# Antibody design against a bacterial REP-associated tyrosine transposase

Target sequence: RYYIKGGTWFFTVNLRNRRSHLLTSQFQALRNAIIKVKRDRPFEINAWVVLPEHMHCIWTLPEGDDDFSSRWREINKQFTHACGLKNIWQPRFWEHAIRNTKDYRHHVDYIYINPVKHGWVKQVSDWPFST

Starting antibody Fv, numbered sequentially along each chain: VH: QVQLQQSGPELVKPGASVKISCKASGYDFTDKFLSWVKQRPGEGPEWIGRILPLFGSTSSTGKFKDKATLTADKSSNTAYIHLSSLTSEDSAVYFCARYRIGRGFNYWGQGTTLTVSS VL: DIQMTQSPASLSASVGEAVTITCRLSENIDGYVAWYQQKQGKSPQLLVYRTSKLAEGVPSRFSGSGSGTQFSLKINSLQPEDFGTYYCQHDFWNLYTFGGGTKLEIK

Structure prediction before any mutation:
């Protein structure tokens, strides 16, 4: 695996309860958590889709910064606290370094297929991304 | 030293299209976001969109999605904005600018004046 | 969408005076603001990022502050080179929005 400081990354993050609608029913709390973490630990969002119990996204990290783990830990913590809950996230998330244009397009296409099935397509579509 | 050099002024008729270039030097063009910004006289800057040249990936505001197309040529370190179906509302200075994640827009091109006139 | 309102729209001040320019967001997103200076006929130049951090080479007479919906740029002891138009800017979900500007003139 190629070591990258910064770079563009694909993520999948899941709730423990795969029947939950928590991420979409509490979408404002999720958005606020993301905004707060992005403020303190900058990154750029290339694409992001939120489904009832999991989400997918592509981020670009600042040059010299590979700490997506702290960003996810804090996003998950802020959201969990805002909802008044505990221990709602699966303990590990999936990450993949985007390596080239073909790989990027594959993951963007994957992200877009999922929103068609769920009620938050309009919220995800407000993100500045190409079709 | 980072430089963004834009193409010269354009005078075009309504309904036409125009392509403005921004040639980058002094940094790795491919893995940095490059944005385009519109500024009409007496108004504040208005962000149009950005491209990440490494992947050719773009994003833009809804206002500009049918107006502006962003491209990049990695071999020449040059970004382009293509503006279509021009009206007098498109008359403005257009800037390319490099956004540094966590640091803002710290490098700007000199601007390209577009005049749309009959 | 988040509106940014700058005030005042213009102001006149003398060399050596202190001025404060404000930027108000239409809602609190717990975000950061950047400030830019633009001379007539030139491109904008970054002064302040992340609300209070000075960009490289920016004199210490510039300072930024604020939180929530209200942000300020203060210039202590104005110099002749400080004339121009000042813009605030924020980002929200990769949308970069600029304020309408504050024109600073010498009196």
């Amino acid at each position: 695996r190629y070591y990258i400081k910064g770079g563009t990354w694909f993520f999948t993050v899941n709730l423990r309860n795969r029947r939950s609608h928590l991420l979409t029913s509490q979408f404002q709390a999720l958005r606020n958590a993301i905004i707060k973490v992005k403020r303190d630990r900058p990154f750029e969002i290339n694409a992001w889709v939120v489904l009832p119990e999991h989400m997918h996204c592509i981020w670009t990290l600042p040059e010299g910064d590979d700490d997506f783990s702290s960003r996810w830990r804090e996003i998950n913590k802020q959201f969990t606290h805002a909802c008044g809950l505990k221990n709602i996230w699966q303990p590990r998330f999936w990450e993949h370094a985007i390596r080239n244009t073909k790989d990027y397009r594959h993951h963007v296409d994957y992200i877009y297929i999922n929103p068609v099935k769920h009620g938050w397509v309009k919220q995800v579509s407000d993100w500045p991304f190409s079709t | 030293q980072v430089q963004l050099q834009q193409s010269g002024p354009e005078l075009v008729k309504p309904g036409a299209s125009v392509k403005i270039s921004c040639k980058a030097s002094g940094y790795d063009f491919t893995d940095k976001f490059l944005s385009w910004v519109k500024q009409r006289p007496g108004e504040g800057p208005e962000w149009i969109g950005r491209i990440l040249p490494l992947f050719g990936s773009t994003s833009s505001t809804g206002k500009f999605k049918d107006k502006a197309t962003l491209t990049a040529d990695k071999s020449s370190n040059t970004a382009y904005i293509h503006l279509s179906s021009l009206t007098s509302e498109d008359s403005a200075v257009y800037f390319c600018a490099r956004y540094r994640i966590g640091r803002g827009f710290n490098y700007w091109g000199q601007g390209t004046t577009l005049t749309v006139s009959s | 969408d988040i509106q940014m309102t700058q005030s005042p729209a213009s102001l006149s001040a003398s060399v050596g005076e202190a001025v404060t320019i404000t930027c108000r967001l239409s809602e609190n997103i717990d975000g950061y603001v950047a400030w830019y200076q633009q001379k007539q006929g030139k491109s904008p130049q970054l002064l302040v990022y992340r609300t209070s951090k000075l960009a490289e080479g920016v004199p210490s007479r510039f300072s930024g502050s604020g939180s929530g919906t209200q942000f300020s740029l203060k210039i202590n002891s104005l110099q002749p080179e400080d004339f121009g138009t000042y813009y605030c800017q924020h980002d929200f979900w990769n949308l970069y929005t600029f304020g309408g500007g504050t024109k600073l003139e010498i009196k």

All structures and binding outcomes described here are computed, not measured.

## The CDR3 loops and the surface around target E44

Round 1 combines heavy-chain I101Y with light-chain R50Q and N94L. I101 lies against target P42, F43, E44, T60 and P62. R50 hydrogen-bonds to the target backbone at R39 and D40, as N94 does at I45. Predicted binding is greatly reduced, and the starting design remains the reference. No reliable pose emerges, so crowding by tyrosine cannot be separated from lost hydrogen bonds as a cause.

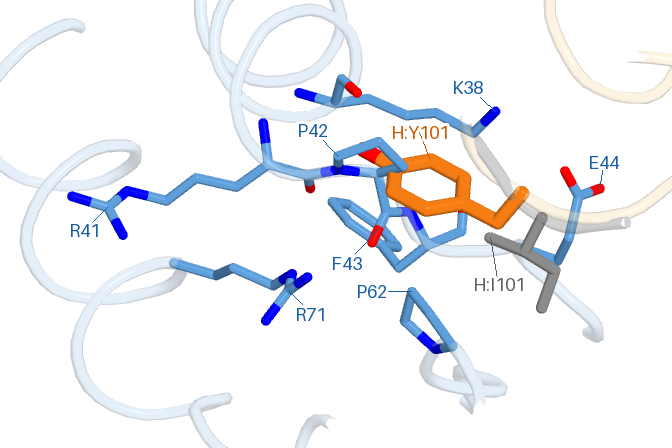
Heavy-chain I101Y overlaid on the earlier pose near target P42, F43, E44 and P62, with the old side chain gray, the new one orange and target residues blue. In every panel, a dashed line is a polar contact in that particular model; the text goes by what most predictions agree on, which may be fewer bonds.

Round 2 tests heavy-chain G102R, at a glycine that only grazes target P42. The mutation is predicted to be severely damaging and is dropped. The model cannot place this variant with certainty. CDR-H3 may lack room for arginine, or may need a backbone shape that glycine allows.

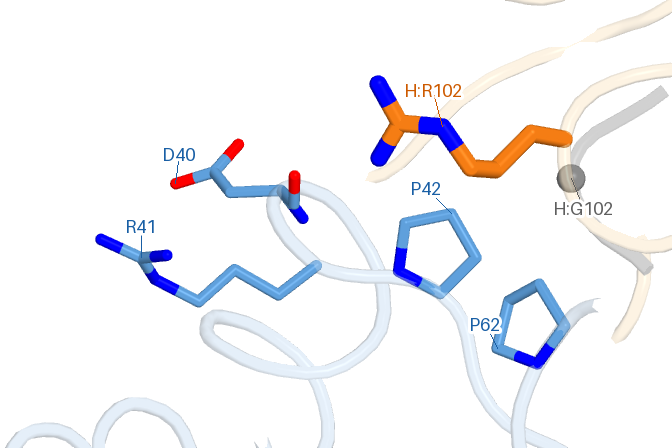
Heavy-chain G102R overlaid on the earlier pose near target D40, R41, P42 and P62.

Round 3 pairs heavy-chain F33N with light-chain N94G. F33 rests on target E44 and T60, and N94 bonds to the target backbone at I45. Predicted binding is sharply reduced, and the pair is discarded. The pose is again uncertain. Losing the ring's packing is a plausible cause, although glycine could also loosen CDR-L3.

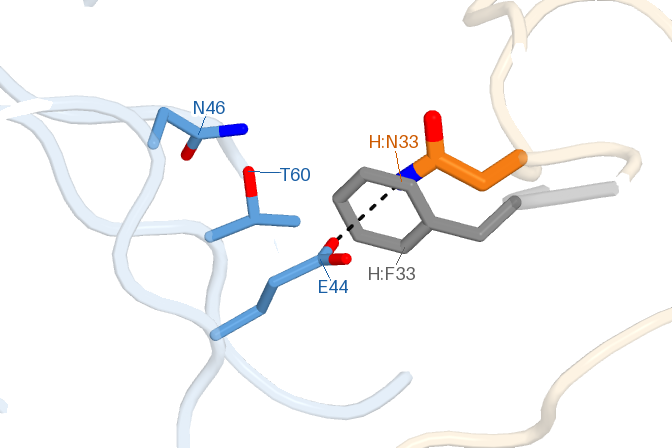
Heavy-chain F33N with target E44, N46 and T60.

Round 4 makes heavy-chain Y99F, where tyrosine leans on target E44. The change is predicted to be tolerated, with no gain, so the reference stands. Phenylalanine makes the same contact, suggesting that the hydroxyl contributes little.

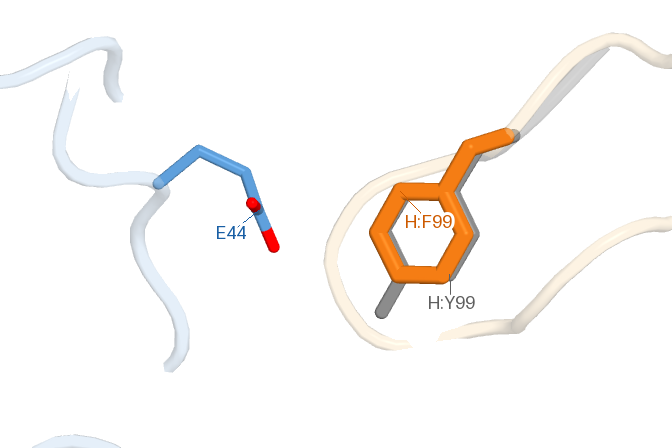
Heavy-chain Y99F beside target E44.

## The helical face and the area around target Y104

Round 5 introduces light-chain Y32P. The CDR-L1 tyrosine lies against target R39 and hydrogen-bonds to target D40. Predicted binding is improved, and this variant becomes the reference. Proline keeps the R39 contact but gives up the hydrogen bond. The contacts do not explain the gain, though proline may stiffen the loop in a suitable shape.

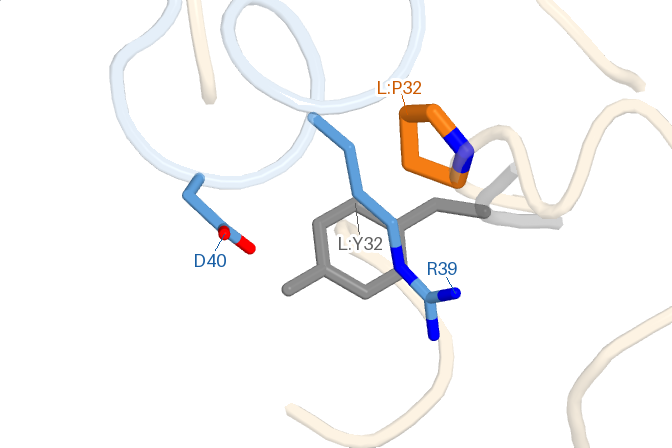
Light-chain Y32P with target R39 and D40.

Round 6 tries light-chain L95S, at a CDR-L3 position with no lasting target contact. It is predicted to be advantageous and is carried forward. Serine makes no stable contact either, but the backbone of light-chain W93 now hydrogen-bonds to target K38, while light-chain N94 releases target I45. The benefit probably comes indirectly, from the loop settling differently.

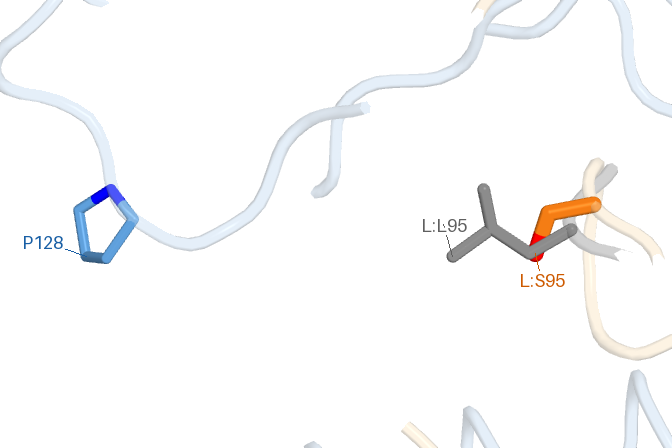
Light-chain L95S with target P128.

Round 7 combines heavy-chain S57N and light-chain F92Y. S57 touches target Y104, while F92 rests on target R31 and I35. Predicted binding is reduced, so neither is kept. Both new residues retain their packing and add a hydrogen bond, N57 to Y104 and Y92 to R31. The contacts leave the decline unexplained, although new hydrogen bonds do not always repay the cost of displacing water.

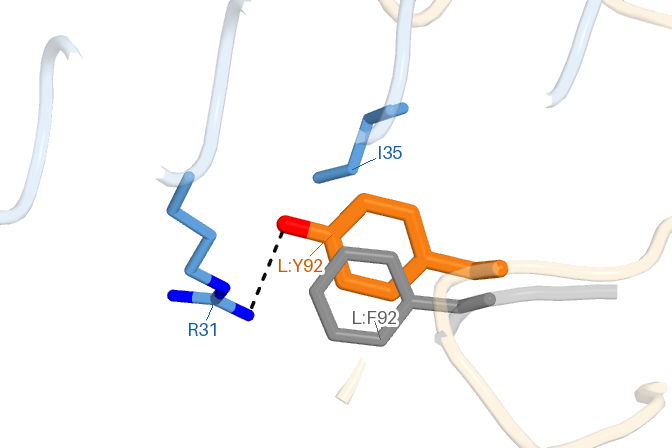
Light-chain F92Y with target R31 and I35.

Round 8 joins light-chain F92Y with light-chain G31L and heavy-chain L54A. F92 lies on target R31 and I35, G31 brushes target R39, and the L54 backbone bonds to target T101. Predicted binding is essentially unchanged, and the reference stays. A54 preserves the backbone bond, L31 reaches target I35, and Y92 bonds to R31. Heavy-chain K32 gains a salt bridge to target E63 and light-chain R50 a bond to the target R39 backbone, but light-chain W93 loses its bond to target K38. These effects may cancel.

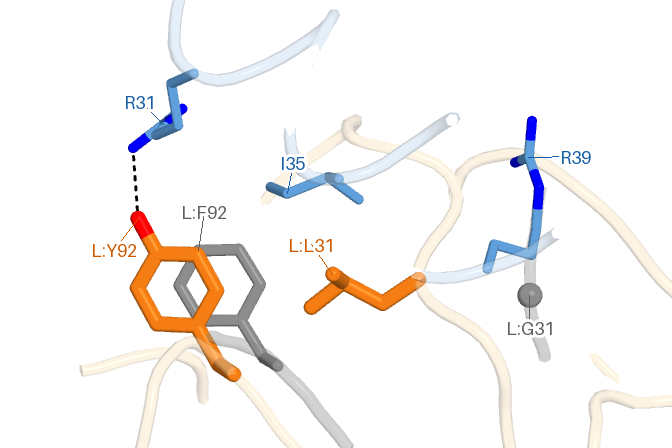
Light-chain F92Y and G31L with target R31, I35 and R39.

## The heavy-chain aromatic contacts

Round 9 makes heavy-chain F33Y, S57T and Y99F. F33 covers target E44 and T60, S57 meets target Y104, and Y99 also contacts E44. The set is predicted to be highly damaging and is dropped. Y33 trades its packing for a hydrogen bond to target N46, F99 hardly reaches E44, and T57 stays on Y104. The bond from light-chain W93 to target K38 also disappears. Since Y99F alone is tolerated in round 4, F33Y is a likelier cause, but it is not isolated.

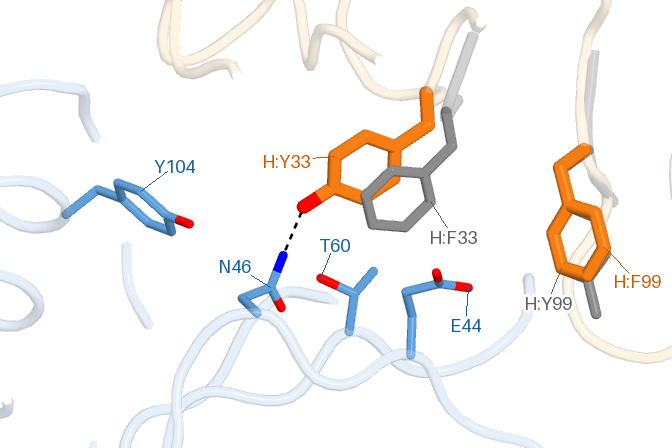
Heavy-chain F33Y and Y99F with target E44, N46, T60 and Y104.

Round 10 tests heavy-chain F55S. This CDR-H2 ring sits against target T8, I98, N100 and Y104. With serine, predicted binding is greatly reduced, and F55 is retained. The variant has no dependable pose, presumably because a small polar side chain cannot cover this broad, partly hydrophobic patch.

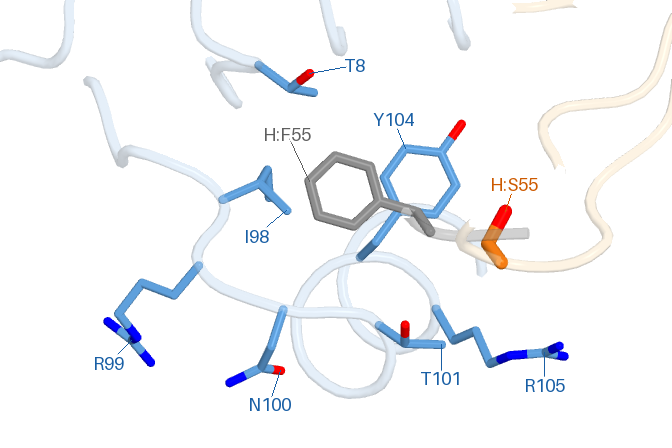
Heavy-chain F55S with target T8, I98, N100, T101 and Y104.

## Target R31, I35, K38 and E44

Round 11 brings together heavy-chain Y99L and light-chain I29L and F92Y. Y99 contacts target E44, I29 only skims target I35 and R39, and F92 rests on target R31 and I35. The combination is predicted to be advantageous and becomes the reference. L99 still meets E44, L29 remains marginal, and Y92 bonds to R31 while lying on I35. That bond also forms in rounds 7 and 8 without a net gain, so the credit belongs to the set.

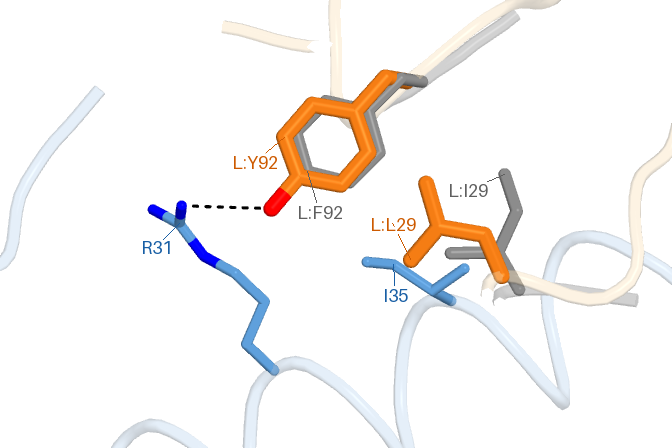
Light-chain F92Y and I29L with target R31 and I35.

Round 12 pairs light-chain G31L and D91Q. G31 scarcely contacts target R39. D91 forms a salt bridge with target K38 but also sits near the negatively charged target E44. Predicted binding is improved, and both mutations are carried forward. Q91 hydrogen-bonds to both K38 and E44, and L31 covers target I35. Light-chain L29 now settles on target R31 and I35, and heavy-chain K32 pairs with target E63. A neutral amide probably suits this spot because it can engage both charges without repulsion, though the added packing may share the credit.

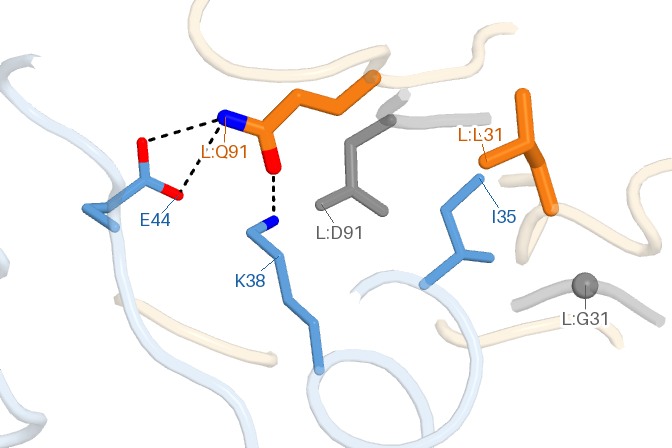
Light-chain D91Q and G31L with target I35, K38 and E44.

## Around target P42, T60 and R39

Round 13 combines heavy-chain G102Y with light-chain Y92W. G102 grazes target P42, while Y92 bonds to target R31 and lies against it and I35. Together they are predicted to be severely damaging, and the reference is kept. No trustworthy pose results. As in round 2, position 102 may not accept bulk, but tryptophan also removes the hydroxyl at 92.

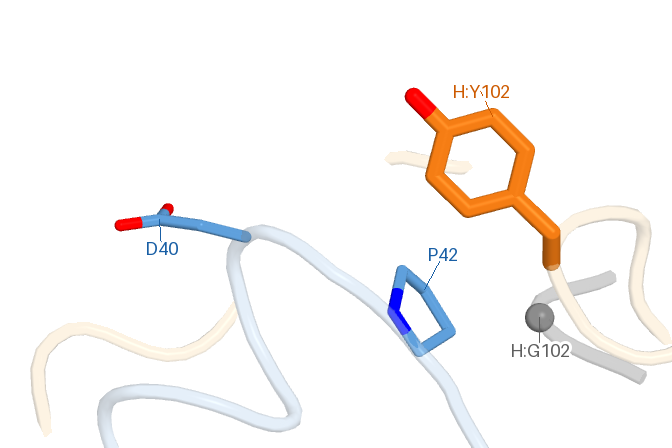
Heavy-chain G102Y with target D40 and P42.

Round 14 makes heavy-chain L52A, at a leucine only lightly touching target T8, N46 and T60. Predicted binding is reduced, so leucine stays. Alanine has no persistent target contact. The heavy-chain L54 backbone gains a bond to target T101, but heavy-chain F55 no longer packs there, and the salt bridges from heavy-chain K32 to target E63 and light-chain E27 to target R31 are lost. L52 may help seat the antibody despite its slight contact.

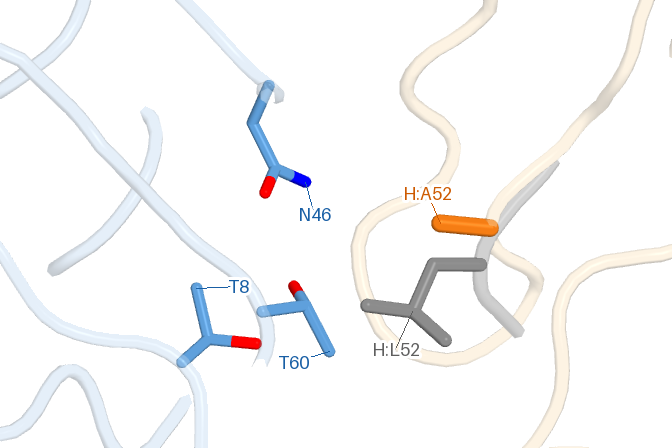
Heavy-chain L52A with target T8, N46 and T60.

Round 15 pairs heavy-chain D31E with light-chain D30Y. D31 has no regular target contact, whereas D30 holds target R39 through a salt bridge and a backbone hydrogen bond. The pair is predicted to be damaging and is dropped. E31 remains unengaged, and Y30 turns to target N32 and K36. Light-chain L29 loses its packing and light-chain E27 its salt bridge, suggesting that D30 helps position CDR-L1.

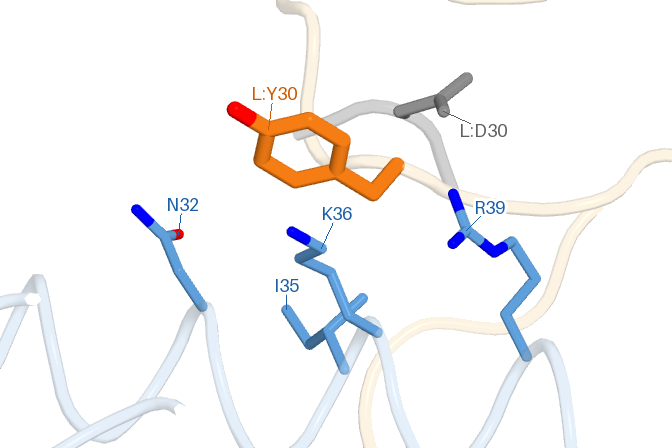
Light-chain D30Y with target N32, I35, K36 and R39.

Round 16 makes heavy-chain I101M and light-chain L29W and D30Y. I101 sits on target P42, F43, E44, T60 and P62, L29 on target R31 and I35, and D30 pairs with target R39. Predicted binding is reduced, leaving the reference in place. M101 exchanges P42 for target L61, W29 exchanges I35 for target Q28, and Y30 rests on target N32. Light-chain R50 gains a salt bridge to target D40 but leaves P42, and light-chain E27 releases R31. Losing the R39 pairing, as in round 15, may contribute.

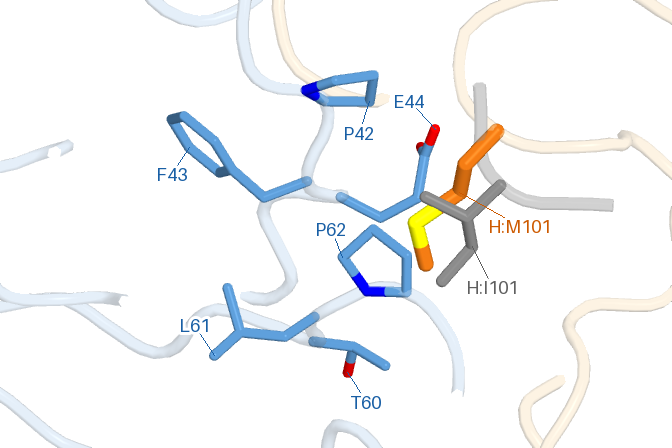
Heavy-chain I101M with target P42, F43, E44, T60, L61 and P62.

Round 17 combines heavy-chain F33Y with light-chain L29I. F33 lies on target E44 and T60, and L29 on target R31 and I35. Predicted binding is sharply reduced, and neither is kept. Y33 retains its packing this time and bonds to target N46, while I29 only brushes I35. Light-chain W93 gains contact with I35, but light-chain L31 loses it, light-chain E27 releases R31, and heavy-chain F55 no longer packs on target T101. The added hydroxyl may shift the pose, though the weaker CDR-L1 packing could also be responsible.

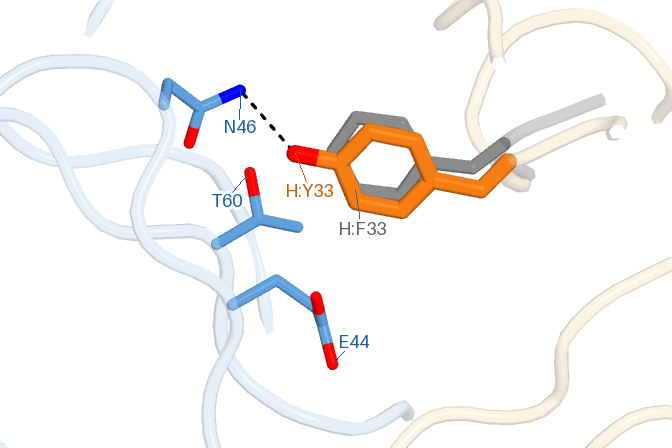
Heavy-chain F33Y with target E44, N46 and T60.

## The complete interface

The best design is the round 12 reference, with predicted binding greatly improved over the start and a confidently modelled interface. It carries heavy-chain Y99L and light-chain I29L, G31L, Y32P, D91Q, F92Y and L95S.

Final sequences: VH: QVQLQQSGPELVKPGASVKISCKASGYDFTDKFLSWVKQRPGEGPEWIGRILPLFGSTSSTGKFKDKATLTADKSSNTAYIHLSSLTSEDSAVYFCARLRIGRGFNYWGQGTTLTVSS VL: DIQMTQSPASLSASVGEAVTITCRLSENLDLPVAWYQQKQGKSPQLLVYRTSKLAEGVPSRFSGSGSGTQFSLKINSLQPEDFGTYYCQHQYWNSYTFGGGTKLEIK

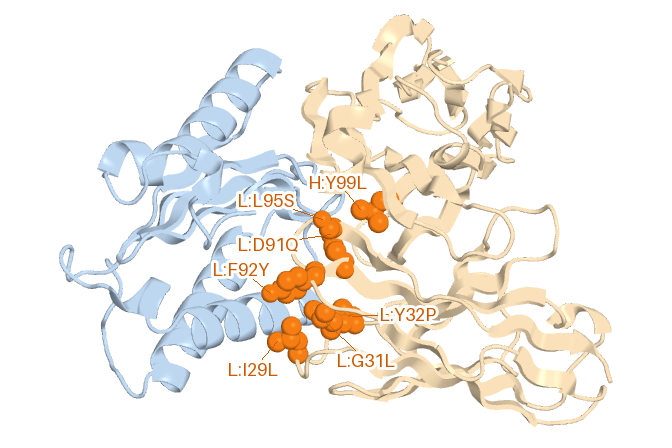
The whole final complex, with the target pale blue, the antibody pale orange and side chains that differ from the start as orange spheres.

On the heavy chain, the predictions favor hydrophobic side chains: F55 over target I98 and Y104, F33 on target E44 and T60, I101 along target P42 to E44, and L52 in support. Position 99 accepts tyrosine, phenylalanine or leucine. Heavy-chain R50 and K32 supply positive charge opposite target E44 and E63.

On the light chain, they favor L29, L31, Y92 and W93 across the helical face around target R31 and I35, with acidic E27 and D30 meeting target R31 and R39. Light-chain R50 bonds to the target backbone and Y96 to target E44. Neutral, polar Q91 appears to suit the spot between target K38 and E44, while light-chain P32 and S95 each help, probably through loop shape.

The predictions argue against shrinking heavy-chain F55 or L52 and against bulk at heavy-chain G102. Replacing heavy-chain F33 or I101, or light-chain D30, also fares poorly each time, though always alongside other mutations. An extra hydrogen bond is not enough reason to make a change, especially if it disturbs existing packing or charge pairs.